The target is a 4-vinyl reductase 4VR domain-containing protein from Chloroflexota.

Target sequence: MAQFIAYDPNVEVSGAVILAAIAHLKAEIVPLLEKHEIFDVQPDKWYPLQSFLNVLKSINDGWSFGSSAVDLMSIGMQIPENAMWPPNVDSVGTALGSIDTAYHINHRGGEIGHYHIEFAEPHHIRMVCENPYPSDFDYGIIYRTVKKFAHKGQTFQVQRADSPSRLKGDDMCIYDIFFAD

Starting minibinder sequence: MKTKDEKTLEKLKRMFKRVRDQFKEYREAYKKLGGKAEEVKRLKREAYQSKLETYSAAVDFQKELEKQ

Predicted structure:
Amino acid sequence: MAQFIAYDPNVEVSGAVILAAIAHLKAEIVPLLEKHEIFDVQPDKWYPLQSFLNVLKSINDGWSFGSSAVDLMSIGMQIPENAMWPPNVDSVGTALGSIDTAYHINHRGGEIGHYHIEFAEPHHIRMVCENPYPSDFDYGIIYRTVKKFAHKGQTFQVQRADSPSRLKGDDMCIYDIFFAD
Amino acid sequence: MKTKDEKTLEKLKRMFKRVRDQFKEYREAYKKLGGKAEEVKRLKREAYQSKLETYSAAVDFQKELEKQ
Repeated sequence: MAQFIAYDPNVEVSGAVILAAIAHLKAEIVPLLEKHEIFDVQPDKWYPLQSFLNVLKSINDGWSFGSSAVDLMSIGMQIPENAMWPPNVDSVGTALGSIDTAYHINHRGGEIGHYHIEFAEPHHIRMVCENPYPSDFDYGIIYRTVKKFAHKGQTFQVQRADSPSRLKGDDMCIYDIFFAD
Repeated sequence: MKTKDEKTLEKLKRMFKRVRDQFKEYREAYKKLGGKAEEVKRLKREAYQSKLETYSAAVDFQKELEKQ
């Protein structure tokens, strides 16, 4: 299984990432976190990556907070929205290129894969993402990152390749970003 | 919730409904034609783009409410 399973059982994720992803759910997320043995999330503490992936799996599988449905794409969008971006990140290309660095800073204890730009051209950027996070979560991260750094009103699309795909048990997903202008 | 916020919420509700309808259309086309048909591929791309746009607009609205 290419998503929701940490590559190494000893890998940990920072509480900063967990909070960035789910703090907007406030008290509603607490029962799900506790179900997966995540307690008292603090930004300077570390938590088993597998436990966090299990939380994401439960959301993927239809965990509900009353009448609201929460989606992994929307969870993924919270990451770039709540991130502290370095001042030298001022374009779509540099923002997408910095994701892998932030990914490695916020994980420890073993192999975690990557978020790589395969190429970047004026109207087309391709990202190849090989990691244990769900494909829809990465889709949201990439889309919102592009939205945040694109020129105001700039038209773009983010298309996920049908193959290879972590949704089908492959090791990676490919996301193509196309700019109309 | 202010009148401006009520209008934004109603727009978001319409956007979410459109996404649901687009995924229904995509799934029905998939069942009839299979995933390799070009019409099915187009419907899939359109549905996913609409979903991303809708969820991103919802993030914008959430952040705007938090400023108030």

All structures and binding effects described here are predicted by computation, not measured in a laboratory.

## Trial 1

K13A+A37S+Y55H+V59F is predicted to boost binding. On the binder's second helix, Y55 lies against target D71, M73, S74 and M77, whereas the smaller H55 keeps only S74 and M77. F59 retains the contacts of V59 with target E81 and R144 but trades M77 for Q78. Binder positions 13 (first helix) and 37 (loop) make no lasting target contact. The edits cannot be credited individually, and all carry forward.

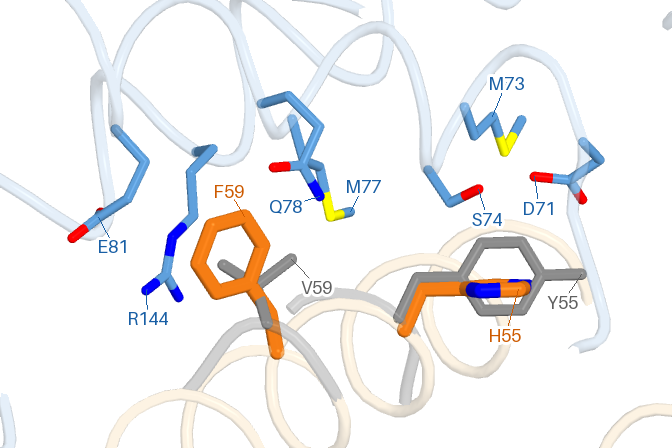
Y55H and V59F near target D71, M73, S74, M77, Q78, E81 and R144, with old side chains gray, new ones orange and target residues blue. Only one of the repeated predictions is pictured each time, with dashes for its possible hydrogen bonds; the text goes by what most predictions agree on, which may be fewer bonds.

## Trial 2

E25A+Y48N+F59V is predicted to boost binding further and becomes the best design so far. The restored valine regains target M77 in place of Q78, and binder H55 now touches target D71. On the second helix, N48 keeps target Y139 but loses the contact Y48 made with M73. Position 25, on the first helix, has no steady partner. A compact side chain may suit position 59, though no edit is isolated here.

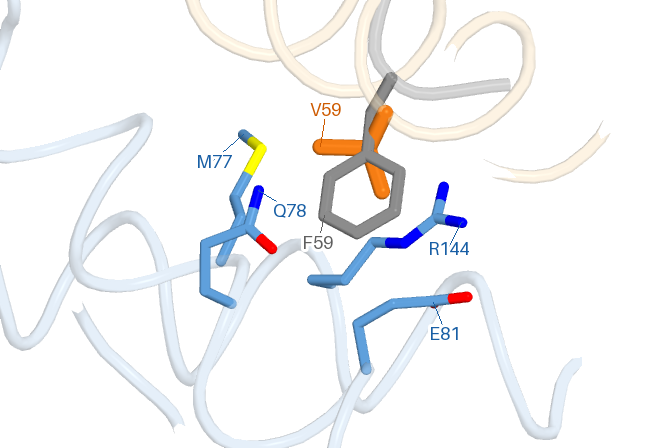
F59V beside target M77, Q78, E81 and R144.

## Trial 3

K44R+L52Q+S56V+D60I is predicted to diminish binding sharply and is dropped. The variant has no reliable placement on the target. Before the edits, binder K44 and D60 form salt bridges with target D162 and R144, S56 hydrogen-bonds to R144, and L52 sits among M73, M77, Y139 and Y143. Putting a polar group in that hydrophobic patch and removing the polar side chains facing R144 could each be costly.

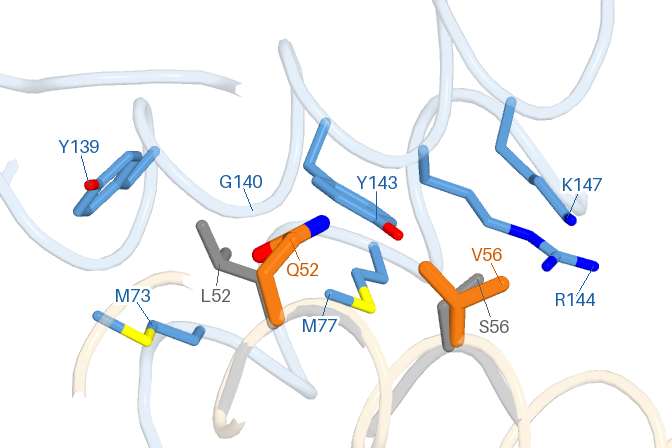
L52Q and S56V, overlaid on the earlier pose, near target M73, M77, Y139, Y143 and R144.

## Trial 4

K63D alone is predicted to diminish binding greatly. Binder K63, late in the second helix, forms a salt bridge with target E81, although it also lies near the like-charged K148. Aspartate probably turns the attraction to E81 into repulsion, but the variant's position is too uncertain to confirm this. The lysine stays.

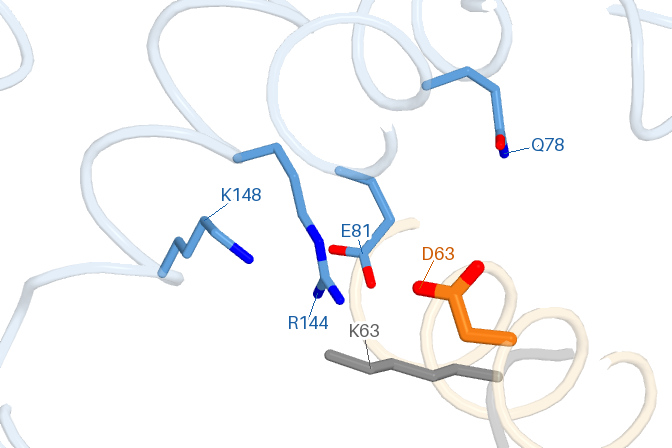
K63D, overlaid on the earlier pose, near target E81, R144 and K148.

## Trial 5

Q49H+K51R+L52M+D60S is also predicted to diminish binding greatly, and is set aside without a dependable binding arrangement. In the best design so far, binder Q49 hydrogen-bonds to the strand backbone at target F156 and V158, while K51 pairs with D71 and rests on M73. Histidine may not reproduce the glutamine's bonds, and S60 cannot form a salt bridge with target R144. The milder edits at 51 and 52 cannot be judged separately.

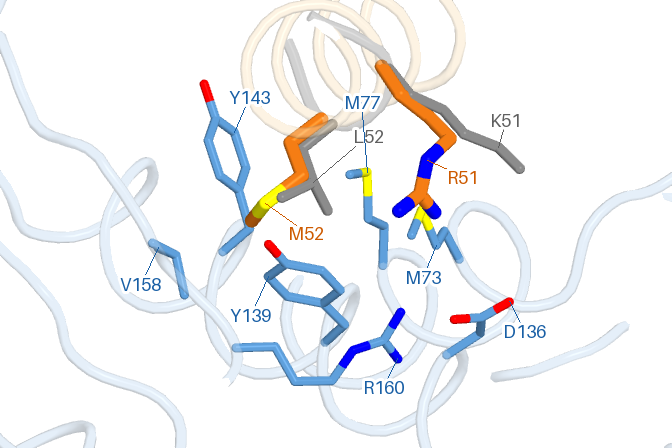
L52M and K51R, overlaid on the earlier pose, near target M73, M77, Y139 and Y143.

## Trial 6

K51H is predicted to diminish binding. Binder H51 still leans on target M73, but a hydrogen bond replaces the salt bridge to D71, and binder H55 gains a hydrogen bond to the same aspartate. Histidine is mostly uncharged at neutral pH, so the result suggests that D71 prefers a positive partner here. K51 is retained.

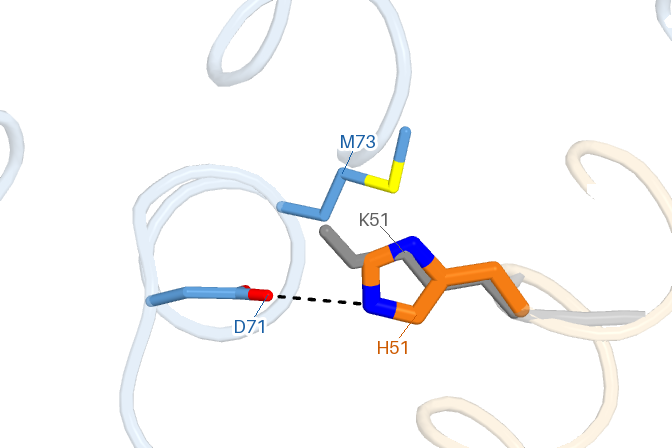
K51H beside target D71 and M73.

## Trial 7

Q49F+L52F+V59I+Q62L is predicted to diminish binding severely and is not kept. The model cannot place this variant with confidence. Phenylalanine lacks the amide through which binder Q49 bonds to the target strand, and the larger residues at 52 and 59 may crowd target M77. Q62L also alters a binder residue that touches target H24. Which edit matters most is unresolved.

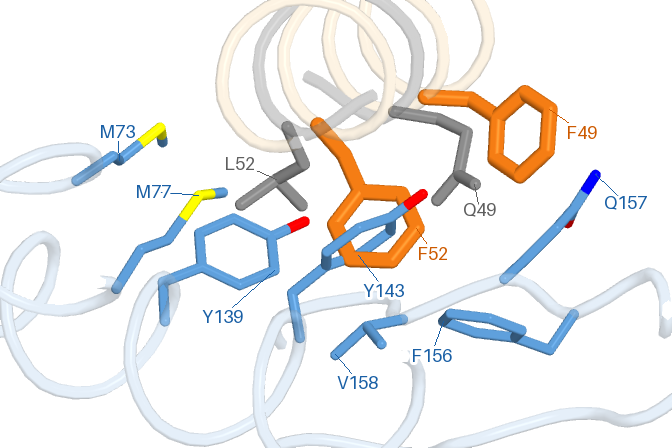
L52F and Q49F, overlaid on the earlier pose, near target M77, Y139, Y143, F156 and V158.

## Trial 8

Q49I+L52R+D60W is predicted to diminish binding sharply, again leaving no trustworthy complex. Each edit breaks a chemical match: I49 has no side-chain group to bond with the target backbone, R52 brings charge to the target's methionines and tyrosines, and W60 removes the acid facing target R144. Any of these could contribute, and none is adopted.

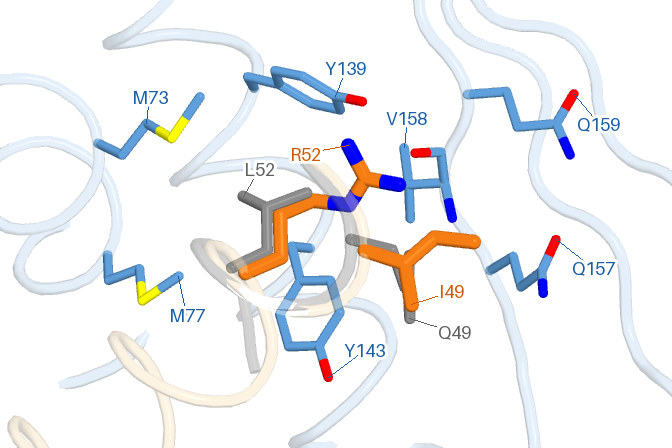
L52R and Q49I, overlaid on the earlier pose, near target M73, M77, Y139, Y143 and V158.

## Trial 9

E53Q, a small change on the second helix, is predicted to diminish binding greatly. Binder E53 lies against target Y143 and forms no salt bridge to the target. Glutamine is similar in shape, yet the variant has no well-defined position. The lost charge may matter, but the contacts do not explain the result. E53 remains.

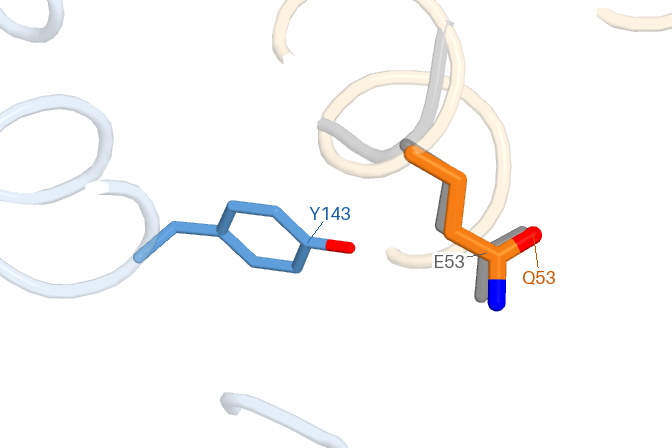
E53Q, overlaid on the earlier pose, beside target Y143.

## Trial 10

E53L+D60L+K63R is predicted to diminish binding steeply and is discarded, with its placement uncertain. The leucines remove the binder's acid beside target Y143 and its salt bridge to R144. Trial 9 suggests that losing E53 could be enough by itself. R63 preserves the positive charge facing target E81, but its own effect is unknown.

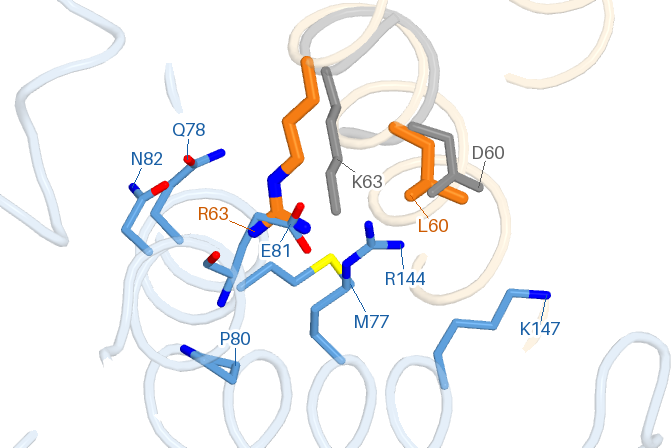
K63R and D60L, overlaid on the earlier pose, near target E81, R144 and K147.

## Trial 11

N48W is predicted to boost binding and gives a new best design so far. Binder N48 touches only target Y139, whereas tryptophan also reaches M73, as the original tyrosine did. Its broad ring probably covers this hydrophobic surface better than a small amide can. Binder H55 also shifts from simple contact with target D71 to a hydrogen bond.

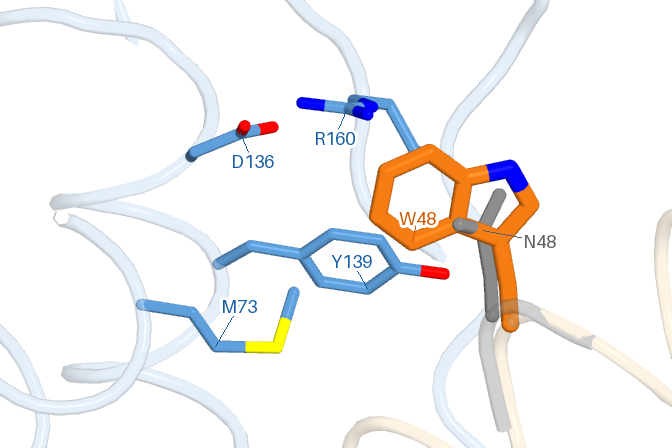
N48W near target M73, D136, Y139 and R160.

## Trial 12

W48S+H55M+S56L+V59Y is predicted to diminish binding greatly, yields no credible pose and is not carried forward. S48 gives up the ring lying on target M73 and Y139. M55 and L56 lack the polar side chains that hydrogen-bond to target D71 and R144. Bulk at 59 is not clearly responsible, since phenylalanine is accommodated there in trial 1.

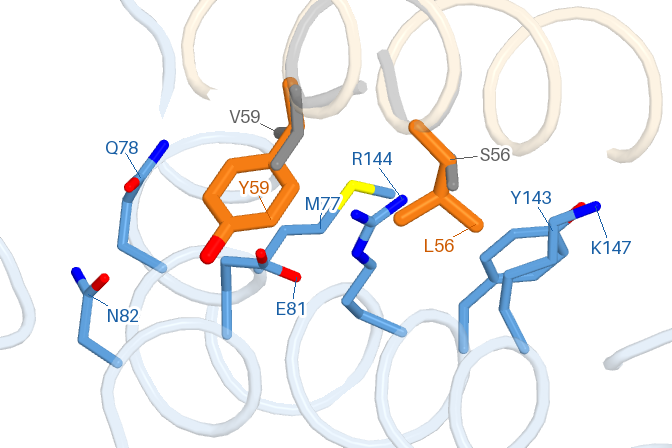
S56L and V59Y, overlaid on the earlier pose, near target M77, E81, Y143 and R144.

## Trial 13

R20D+V40A+W48N is predicted to diminish binding and is dropped. Binder N48 keeps target Y139 but loses M73, and H55 reverts from hydrogen-bonding D71 to merely touching it. New contacts of binder L52 with target M77 and binder E53 with target Y143 evidently do not compensate. Positions 20 and 40 have no steady target partners, so undoing trial 11 is the likeliest cause.

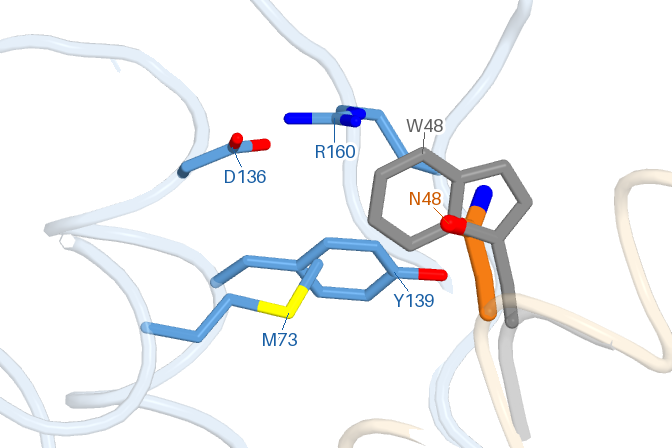
W48N near target M73, D136, Y139 and R160.

## Trial 14

D5N is predicted to diminish binding sharply. This position, early in the binder's first helix, makes no lasting target contact with either residue, so the contacts offer no explanation. An effect on helix stability or overall charge is possible but unproven. D5 is kept.

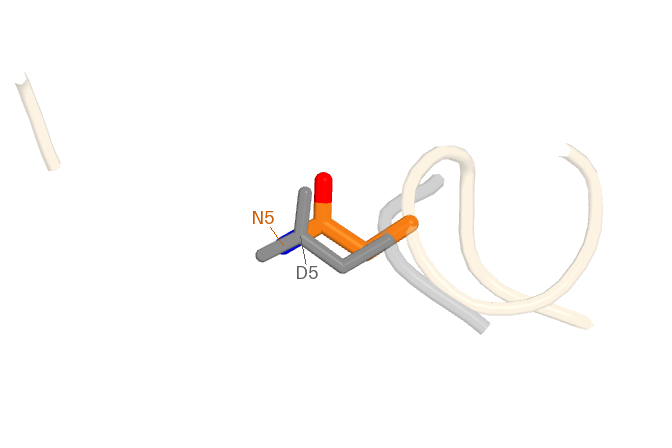
D5N, with no target residue close enough to be drawn.

## Trial 15

V40A is predicted to leave binding essentially unchanged. Neither valine nor alanine at this position on the binder's second helix steadily touches the target. This suggests that V40A contributes little to the loss in trial 13. The best design so far keeps V40.

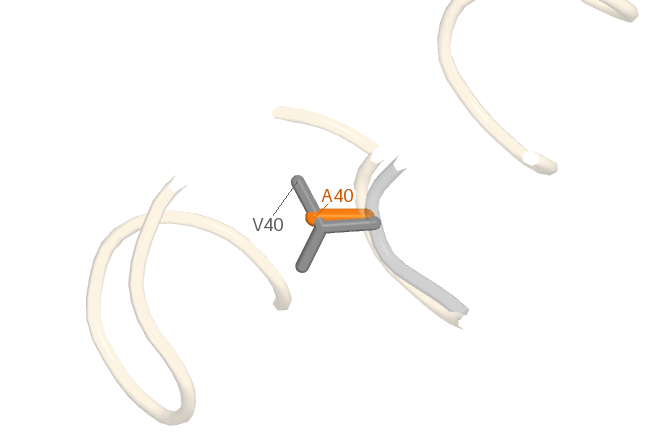
V40A, with no target residue near enough to be shown.

## Trial 16

K44H+Q49M+V59T is predicted to diminish binding greatly and is not adopted. Binder H44 only grazes target D162, losing the salt bridge. M49 still touches target Q157 but makes no hydrogen bonds to the backbone of F156 and V158. T59 keeps target R144 while losing M77 and E81. Binder H55 moves its hydrogen bond from target D71 to S74, and D60 gains a salt bridge with target K147, apparently without offsetting the combined losses.

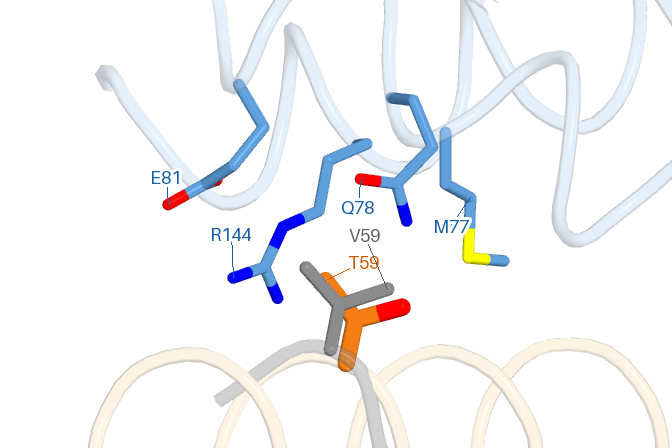
V59T beside target M77, Q78, E81 and R144.

## Final design

The best design overall comes from trial 11 and differs from the start by K13A+E25A+A37S+Y48W+Y55H. It is predicted to bind far better than the starting design, with a confidently modelled interface.

Final sequence: MKTKDEKTLEKLARMFKRVRDQFKAYREAYKKLGGKSEEVKRLKREAWQSKLETHSAAVDFQKELEKQ

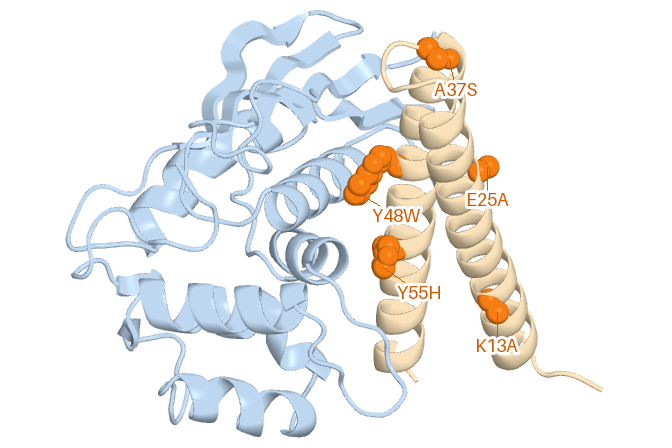
The final complex, with the target pale blue, the binder pale orange and side chains that differ from the start as orange spheres.

## What the target wants

The predictions favor a binder helix with a hydrophobic center flanked by matched polar groups. Tryptophan at 48 covers target M73 and Y139 and outperforms asparagine in a direct comparison. L52 sits against target M73, Y139 and Y143, and V59 against M77, E81 and R144.

Single edits support lysine at 51, facing target D71, and at 63, facing E81. The favored design also pairs K44 with target D162 and D60 with R144. Its hydrogen bonds run from Q49 to the target backbone at F156 and V158, H55 to D71, S56 to R144 and Q62 to Q78. These other polar residues, like L52 and V59, are only edited in combination, so their individual importance is less certain.

The predictions disfavor an acid at 63, histidine at 51 and combinations that strip polar groups from 49, 56 or 60 or replace L52. They also favor keeping binder E53 and D5, for reasons the contacts do not reveal.